Biochemist: What surface does this 82-residue minibinder cover on its target, a YolD-like protein?

Target: MSTAIPKPPKKKGASKKGPRPCMDEFEQQEAAELIQLAVQDNTELVFTVYRKYKEPDIIQGKIVKLEQQMGRIVVSEDPNTIHKIQFMDILKIETPS

Starting binder: SKEERRRRLKQIFFYIKVLLLSAENSPMSLEEFISSLERFSDDPFVREFLKKLRKRKAEGQGLVSKQNIRELKEVLREVISQ

Modelled complex:
Amino acid sequence: MSTAIPKPPKKKGASKKGPRPCMDEFEQQEAAELIQLAVQDNTELVFTVYRKYKEPDIIQGKIVKLEQQMGRIVVSEDPNTIHKIQFMDILKIETPS
Amino acid sequence: SKEERRRRLKQIFFYIKVLLLSAENSPMSLEEFISSLERFSDDPFVREFLKKLRKRKAEGQGLVSKQNIRELKEVLREVISQ
Repeated sequence: MSTAIPKPPKKKGASKKGPRPCMDEFEQQEAAELIQLAVQDNTELVFTVYRKYKEPDIIQGKIVKLEQQMGRIVVSEDPNTIHKIQFMDILKIETPS
Repeated sequence: SKEERRRRLKQIFFYIKVLLLSAENSPMSLEEFISSLERFSDDPFVREFLKKLRKRKAEGQGLVSKQNIRELKEVLREVISQ
């Protein structure tokens, strides 16, 4: 009778299941002001966007419109690349360096 | 979980802050503002905030604008601190 060596259970992607980062109150206020200024001045912002099961997306572009009732922001990276970003998925907003 | 609800609520507050700042430059109807938040009414803090907004609508406030945004931020702060 052969005995199988028990394989230790792999922890499911615990780092992926860890706390979803979110902005604190100061970061939220700063991000909201950046959005307001970028819309007013038609300038670019860099959005870090939560994605389930993979690394966050980094999207740089201009705000085309705020679709407020759908809870999302429409960002144009270039004429052929439009992103619809849910506000609930935004992890960080910053100016381009 | 309790941590997930708290995180979700923080993101809802971020959304509310963006709507209020947007309304400074381009007023929105109070009805539209209320409608935008209805999908989060499962959260007790959002439900309380909506109750206060509906009271303002019933009392005759039609817009969210530069005139009343400070008051609405104070209402939000009161709800958060409860």

Structural biologist: Mainly through its first helix, it covers a hydrophobic patch formed by target M23, A31, A32, I35, F87 and M88, bordered by the polar Q28 and Q68. All structures and binding outcomes here are computational estimates, and none has been measured.

Biochemist: Each design mutates the baseline, the best binder so far. How does Y15E+I80E rank against the start?

Structural biologist: Far above it in predicted binding, so it becomes the baseline. Binder E15 keeps the tyrosine's contact with target F87 but loses G71 and a hydrogen bond to the Q68 backbone. Binder F14 now reaches F87, and binder L19 and S36 gain contacts with Q68, though binder Q11 loses hydrogen bonds. Removing the ring may let the helix settle better, but neither mutation is isolated, and binder E80 sits near the like-charged target E25.

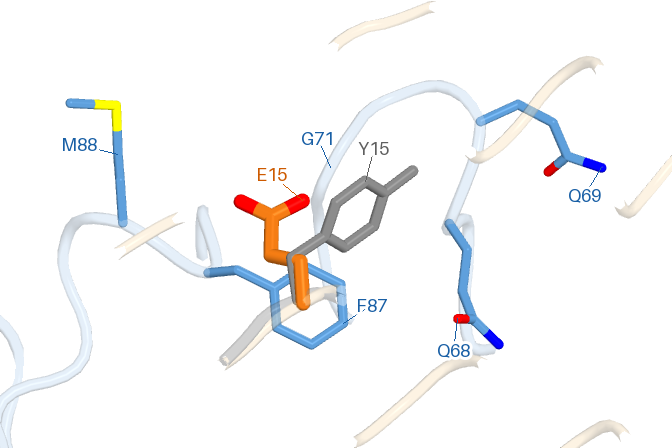
Y15E beside target Q68, G71 and F87, with the old side chain gray, the new one orange and target residues blue. Here and below, any dashes link polar atoms that lie close in one sampled model; the description keeps to bonds found in a majority of the models.

Biochemist: Is F14Y+E32D enhancing, neutral or detrimental?

Structural biologist: Strongly detrimental to predicted affinity, with no reliable binding arrangement. Binder F14 nestles among target M23, Q28, A31, A32 and F87, whereas binder E32, in the second helix, only grazes target Q69. I suspect the added hydroxyl, though this pair cannot establish that.

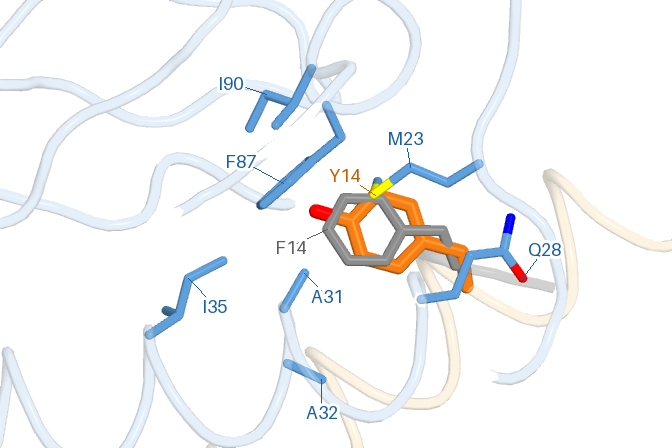
F14Y among target M23, Q28, A31, A32 and F87.

Biochemist: Is the binder improved by E15L+S36K?

Structural biologist: It appears not; predicted binding worsens greatly. In the baseline, binder E15 touches target F87 and binder S36 touches target Q68. The variant has no dependable placement, so the cause remains open.

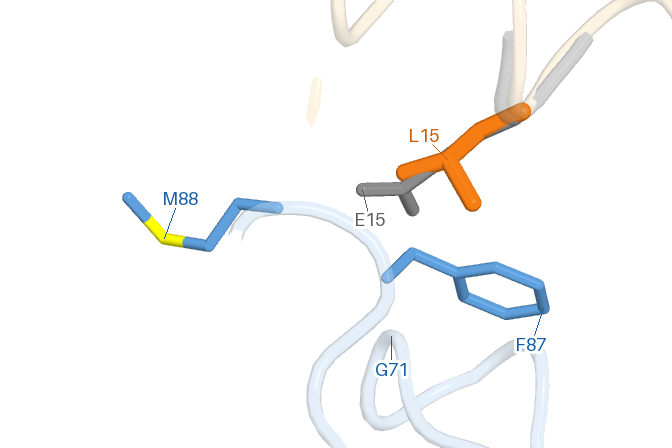
E15L laid onto the baseline pose, near target G71, F87 and M88.

Biochemist: Is the target bound less tightly after N25H+S35Y?

Structural biologist: Yes, less tightly in the prediction. The histidine keeps target Q36 and adds Q40, but the tyrosine largely loses the serine's contact with target Q69. The bulky ring may fit poorly there, although either mutation could be responsible.

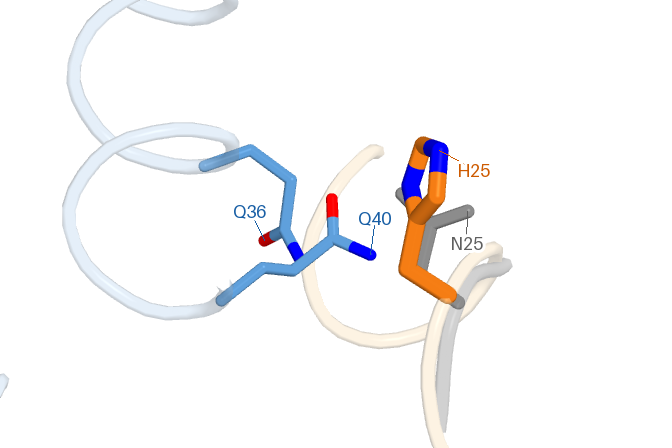
N25H beside target Q36 and Q40.

Biochemist: Does L21H tend to improve or spoil binding?

Structural biologist: It is predicted to spoil it badly, leaving no convincing complex. Binder L21 rests against target A32 and E33, and a polar imidazole probably covers that helical surface less well than leucine.

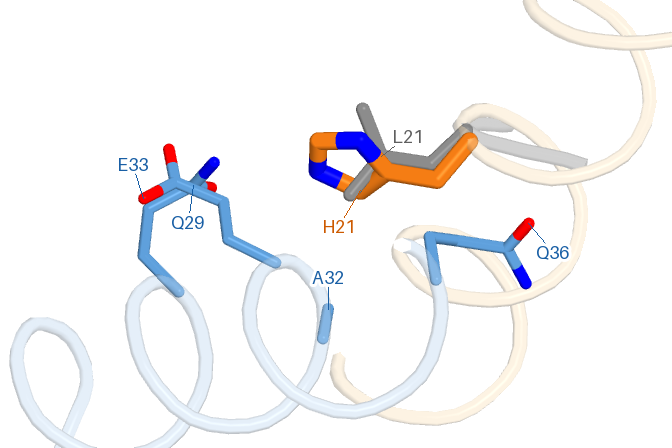
L21H beside target A32, E33 and Q36.

Biochemist: Where does K10M rank?

Structural biologist: About level with the baseline in predicted binding, so it is not kept. Methionine retains the contact with target C22 and adds D24. The hydrogen bond to target Q28 comes from the binder's backbone, which may explain why lysine is replaceable.

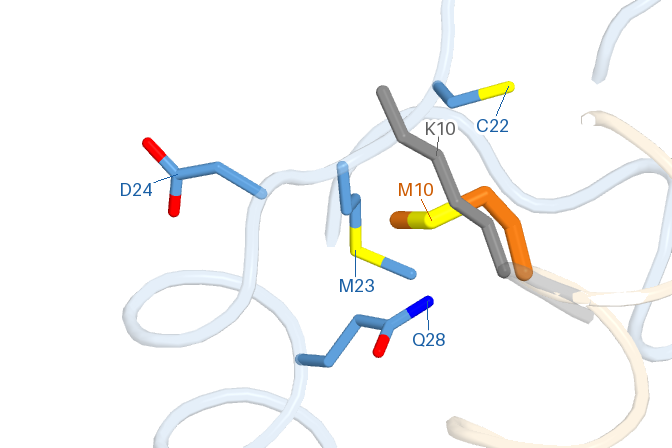
K10M near target C22, D24 and Q28.

Biochemist: How would you classify F14Y alone?

Structural biologist: Strongly detrimental to computed affinity. One added hydroxyl is enough to leave the binder without a credible fit. The pocket around target M23, A31 and F87 is largely nonpolar, so the hydroxyl probably sheds water without finding a hydrogen-bond partner.

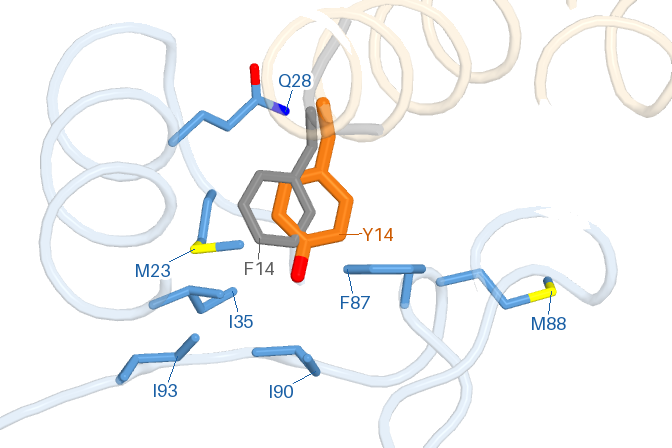
F14Y laid onto the baseline pose, among target M23, I35, F87 and I90.

Biochemist: Does F14L+S35N improve the binder?

Structural biologist: Apparently not; modelled binding is far worse. Leucine touches the same pocket residues and asparagine still meets target Q69, so the contacts do not explain the drop. Leucine may fill the pocket less fully than phenylalanine, but its effect is not isolated.

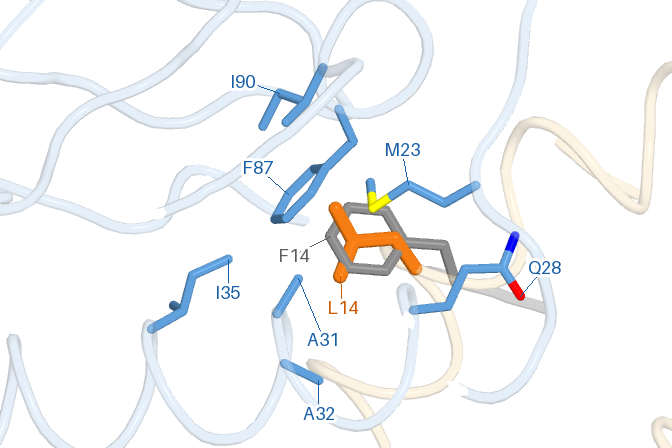
F14L among target M23, Q28, A31, A32 and F87.

Biochemist: Does L21Y loosen the hold on the target?

Structural biologist: Yes, the predicted hold is looser. Tyrosine keeps target A32 and E33, adds Q36 and hydrogen-bonds to Q29. Those gains leave the loss unexplained: extra contacts need not make a better interface.

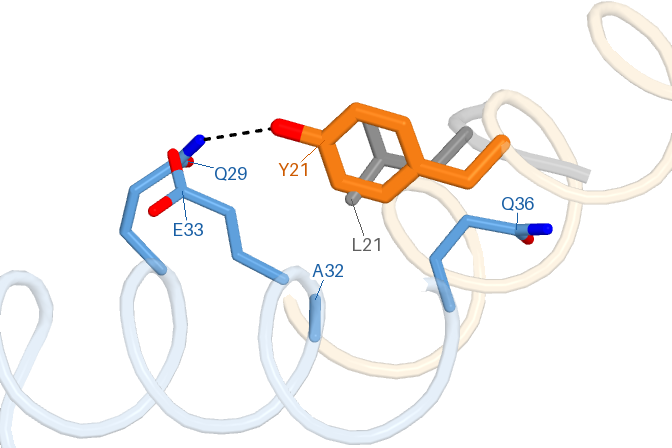
L21Y beside target Q29, A32, E33 and Q36.

Biochemist: Does R39Q tend to help or harm binding?

Structural biologist: It is expected to harm it. The arginine, in a binder loop, lies along target Q69, M70 and G71. Glutamine trades that coverage for a hydrogen bond to the target's Q68 backbone, suggesting that arginine's reach is worth more.

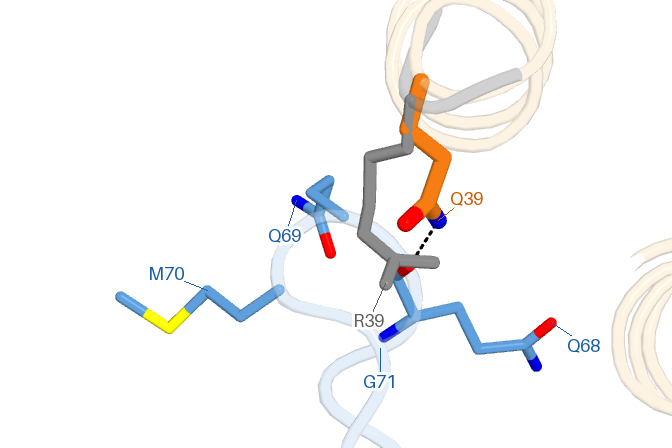
R39Q near target Q68, Q69, M70 and G71.

Biochemist: How does L19Y+N25S rank against the baseline?

Structural biologist: Far below it in predicted binding, with no trustworthy placement. Baseline L19 sits against target Q68, and binder N25 against target Q36. Tyrosine might crowd the former, or serine fall short of the latter.

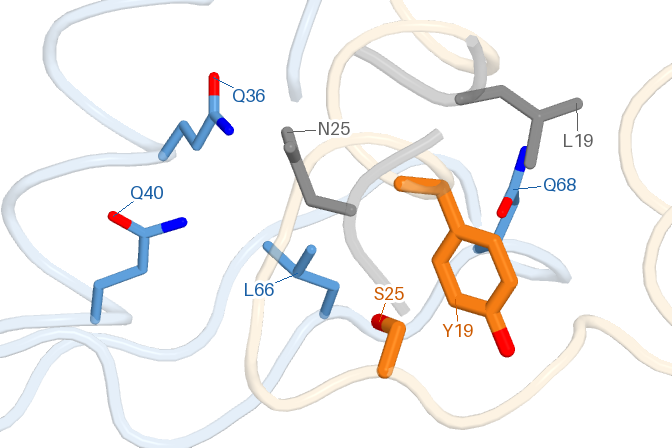
L19Y+N25S near target Q36, Q40, L66 and Q68.

Biochemist: How would you classify E4N+E15I?

Structural biologist: Strongly detrimental to modelled affinity, and the docking becomes uncertain. Binder E4 has no steady target contact, which points toward E15I, beside target F87. Both designs with a branched hydrophobe there fare badly, though each carries another mutation.

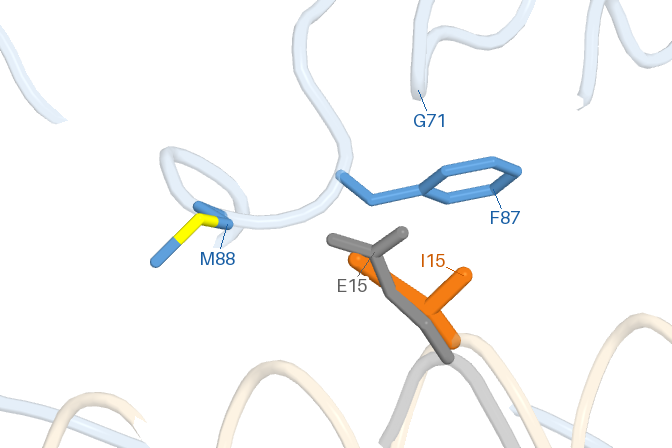
E15I near target G71, F87 and M88.

Biochemist: Is the binder improved by R7F?

Structural biologist: It appears so; predicted binding strengthens, making this the baseline. Binder R7 lies near target R20, positive against positive. Phenylalanine keeps that contact and adds target C22 and M88, plausibly replacing repulsion with nonpolar packing.

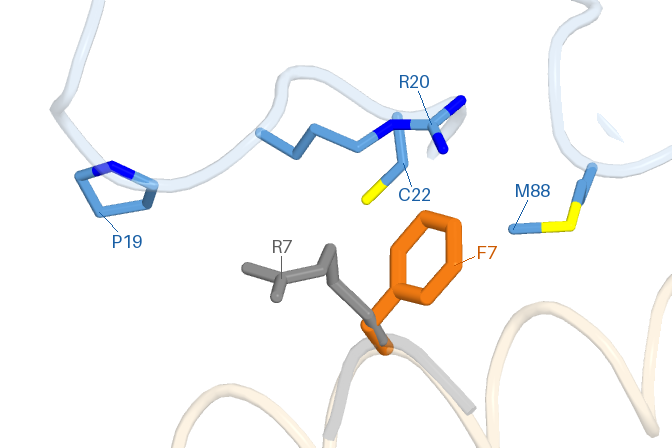
R7F beside target R20, C22 and M88.

Biochemist: Is the target held less tightly after F7Q+V18R?

Structural biologist: Yes, far less tightly by prediction, with no well-defined complex. Glutamine removes the ring against target C22 and M88, while arginine puts a long, charged chain where valine meets target A32 and F87. Either could disrupt the packing.

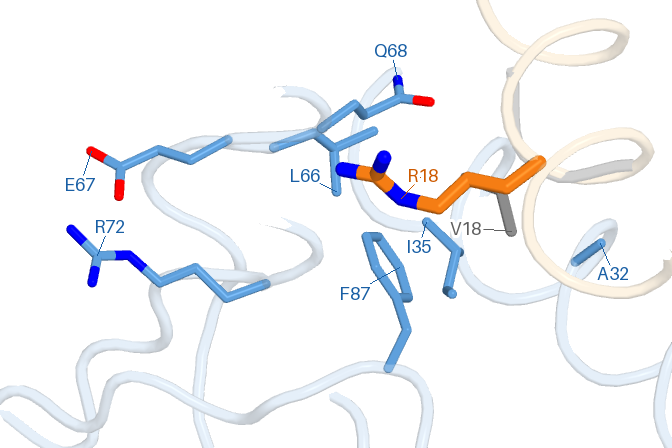
V18R laid onto the baseline pose, near target A32, I35 and F87.

Biochemist: Does K10W+K17N tend to improve or spoil binding?

Structural biologist: It is predicted to spoil it severely, and no arrangement is reliable. Binder K10 touches target C22, while binder K17 only brushes target E25, Q29 and A32. Tryptophan may be too bulky, or losing positive charges near an acidic target helix may hurt.

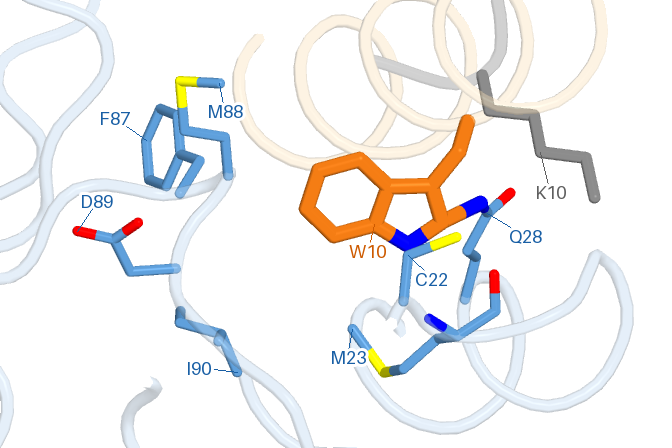
K10W near target C22, M23, Q28 and M88.

Biochemist: Where does K10R+L21H rank?

Structural biologist: Below the baseline in computed binding. Arginine loses the contact with target C22; histidine loses target E33 but hydrogen-bonds to Q36. The direction matches L21H alone on the earlier baseline, though this drop is smaller.

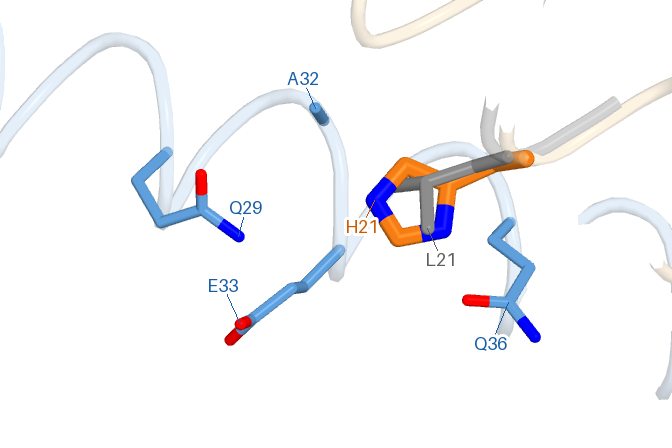
L21H near target Q29, A32, E33 and Q36.

Biochemist: Is F13S enhancing, neutral or detrimental?

Structural biologist: Enhancing for predicted affinity, so it joins the baseline. Phenylalanine only skims target Q28, whereas serine hydrogen-bonds to it. Binder K17 also gains hydrogen bonds to target Q28 and the E25 backbone, perhaps because removing the ring makes room.

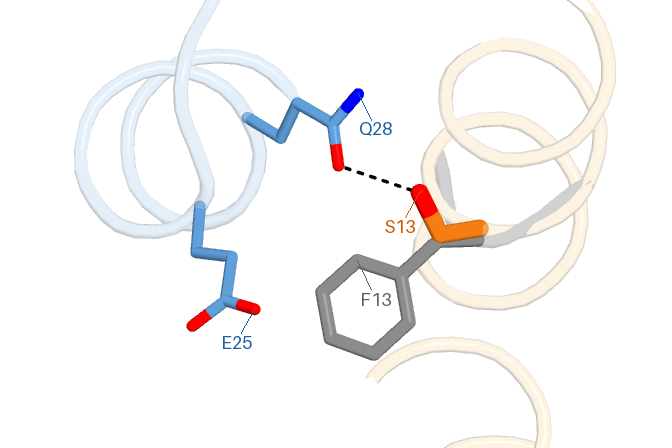
F13S beside target E25 and Q28.

Biochemist: Does K10R alone improve the binder?

Structural biologist: It appears not; predicted binding hardly changes, so lysine stays. Arginine preserves the contacts with target C22 and Q28 and adds a hydrogen bond to the M23 backbone, without evident benefit.

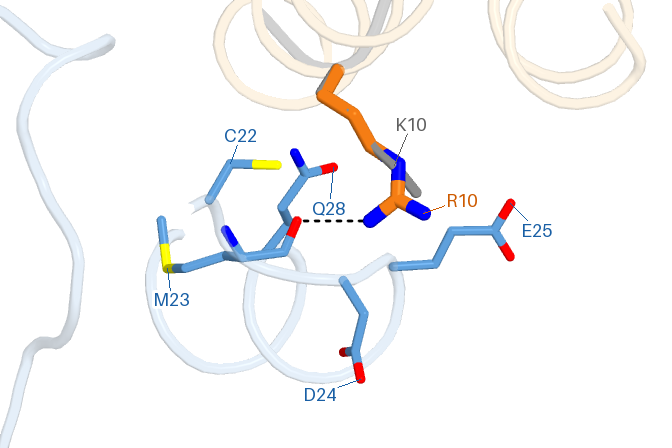
K10R near target C22, M23 and Q28.

Biochemist: Which design is best overall?

Structural biologist: The one carrying R7F+F13S+Y15E+I80E. Its predicted binding is far better than the start's, and its interface is modelled with confidence.

Final binder: SKEERRFRLKQISFEIKVLLLSAENSPMSLEEFISSLERFSDDPFVREFLKKLRKRKAEGQGLVSKQNIRELKEVLREVESQ

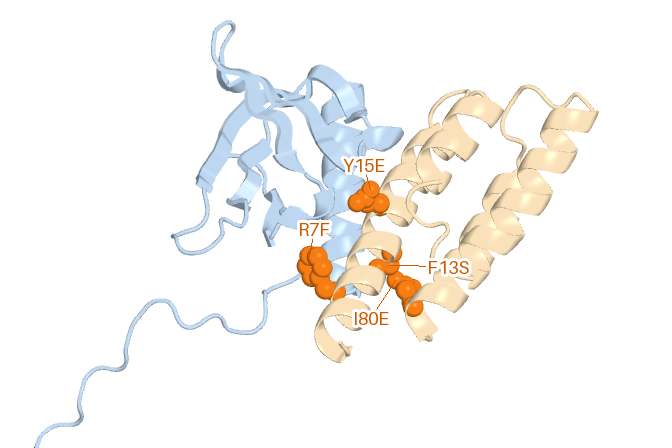
The final complex, with the target pale blue, the binder pale orange and side chains that differ from the start as orange spheres.

Biochemist: What does this target want from a binder?

Structural biologist: The predictions favor a helix with a closely fitted nonpolar face: binder F14 in the pocket between target M23, A31 and F87, binder V18 and L21 around target A32, and binder F7 against target C22 and M88. At the margins, they favor a small hydrogen-bonding residue at binder position 13 for target Q28, and the binder's long R39 along target Q69 and M70. Glutamate appears suitable at binder position 15, though only paired mutations support that, and position 10 tolerates methionine or arginine.

They disfavor tyrosine at binder position 14, histidine or tyrosine at 21, and a positive charge facing target R20. Less certainly, they warn against leucine at binder position 14, branched hydrophobes at 15 and arginine at 18.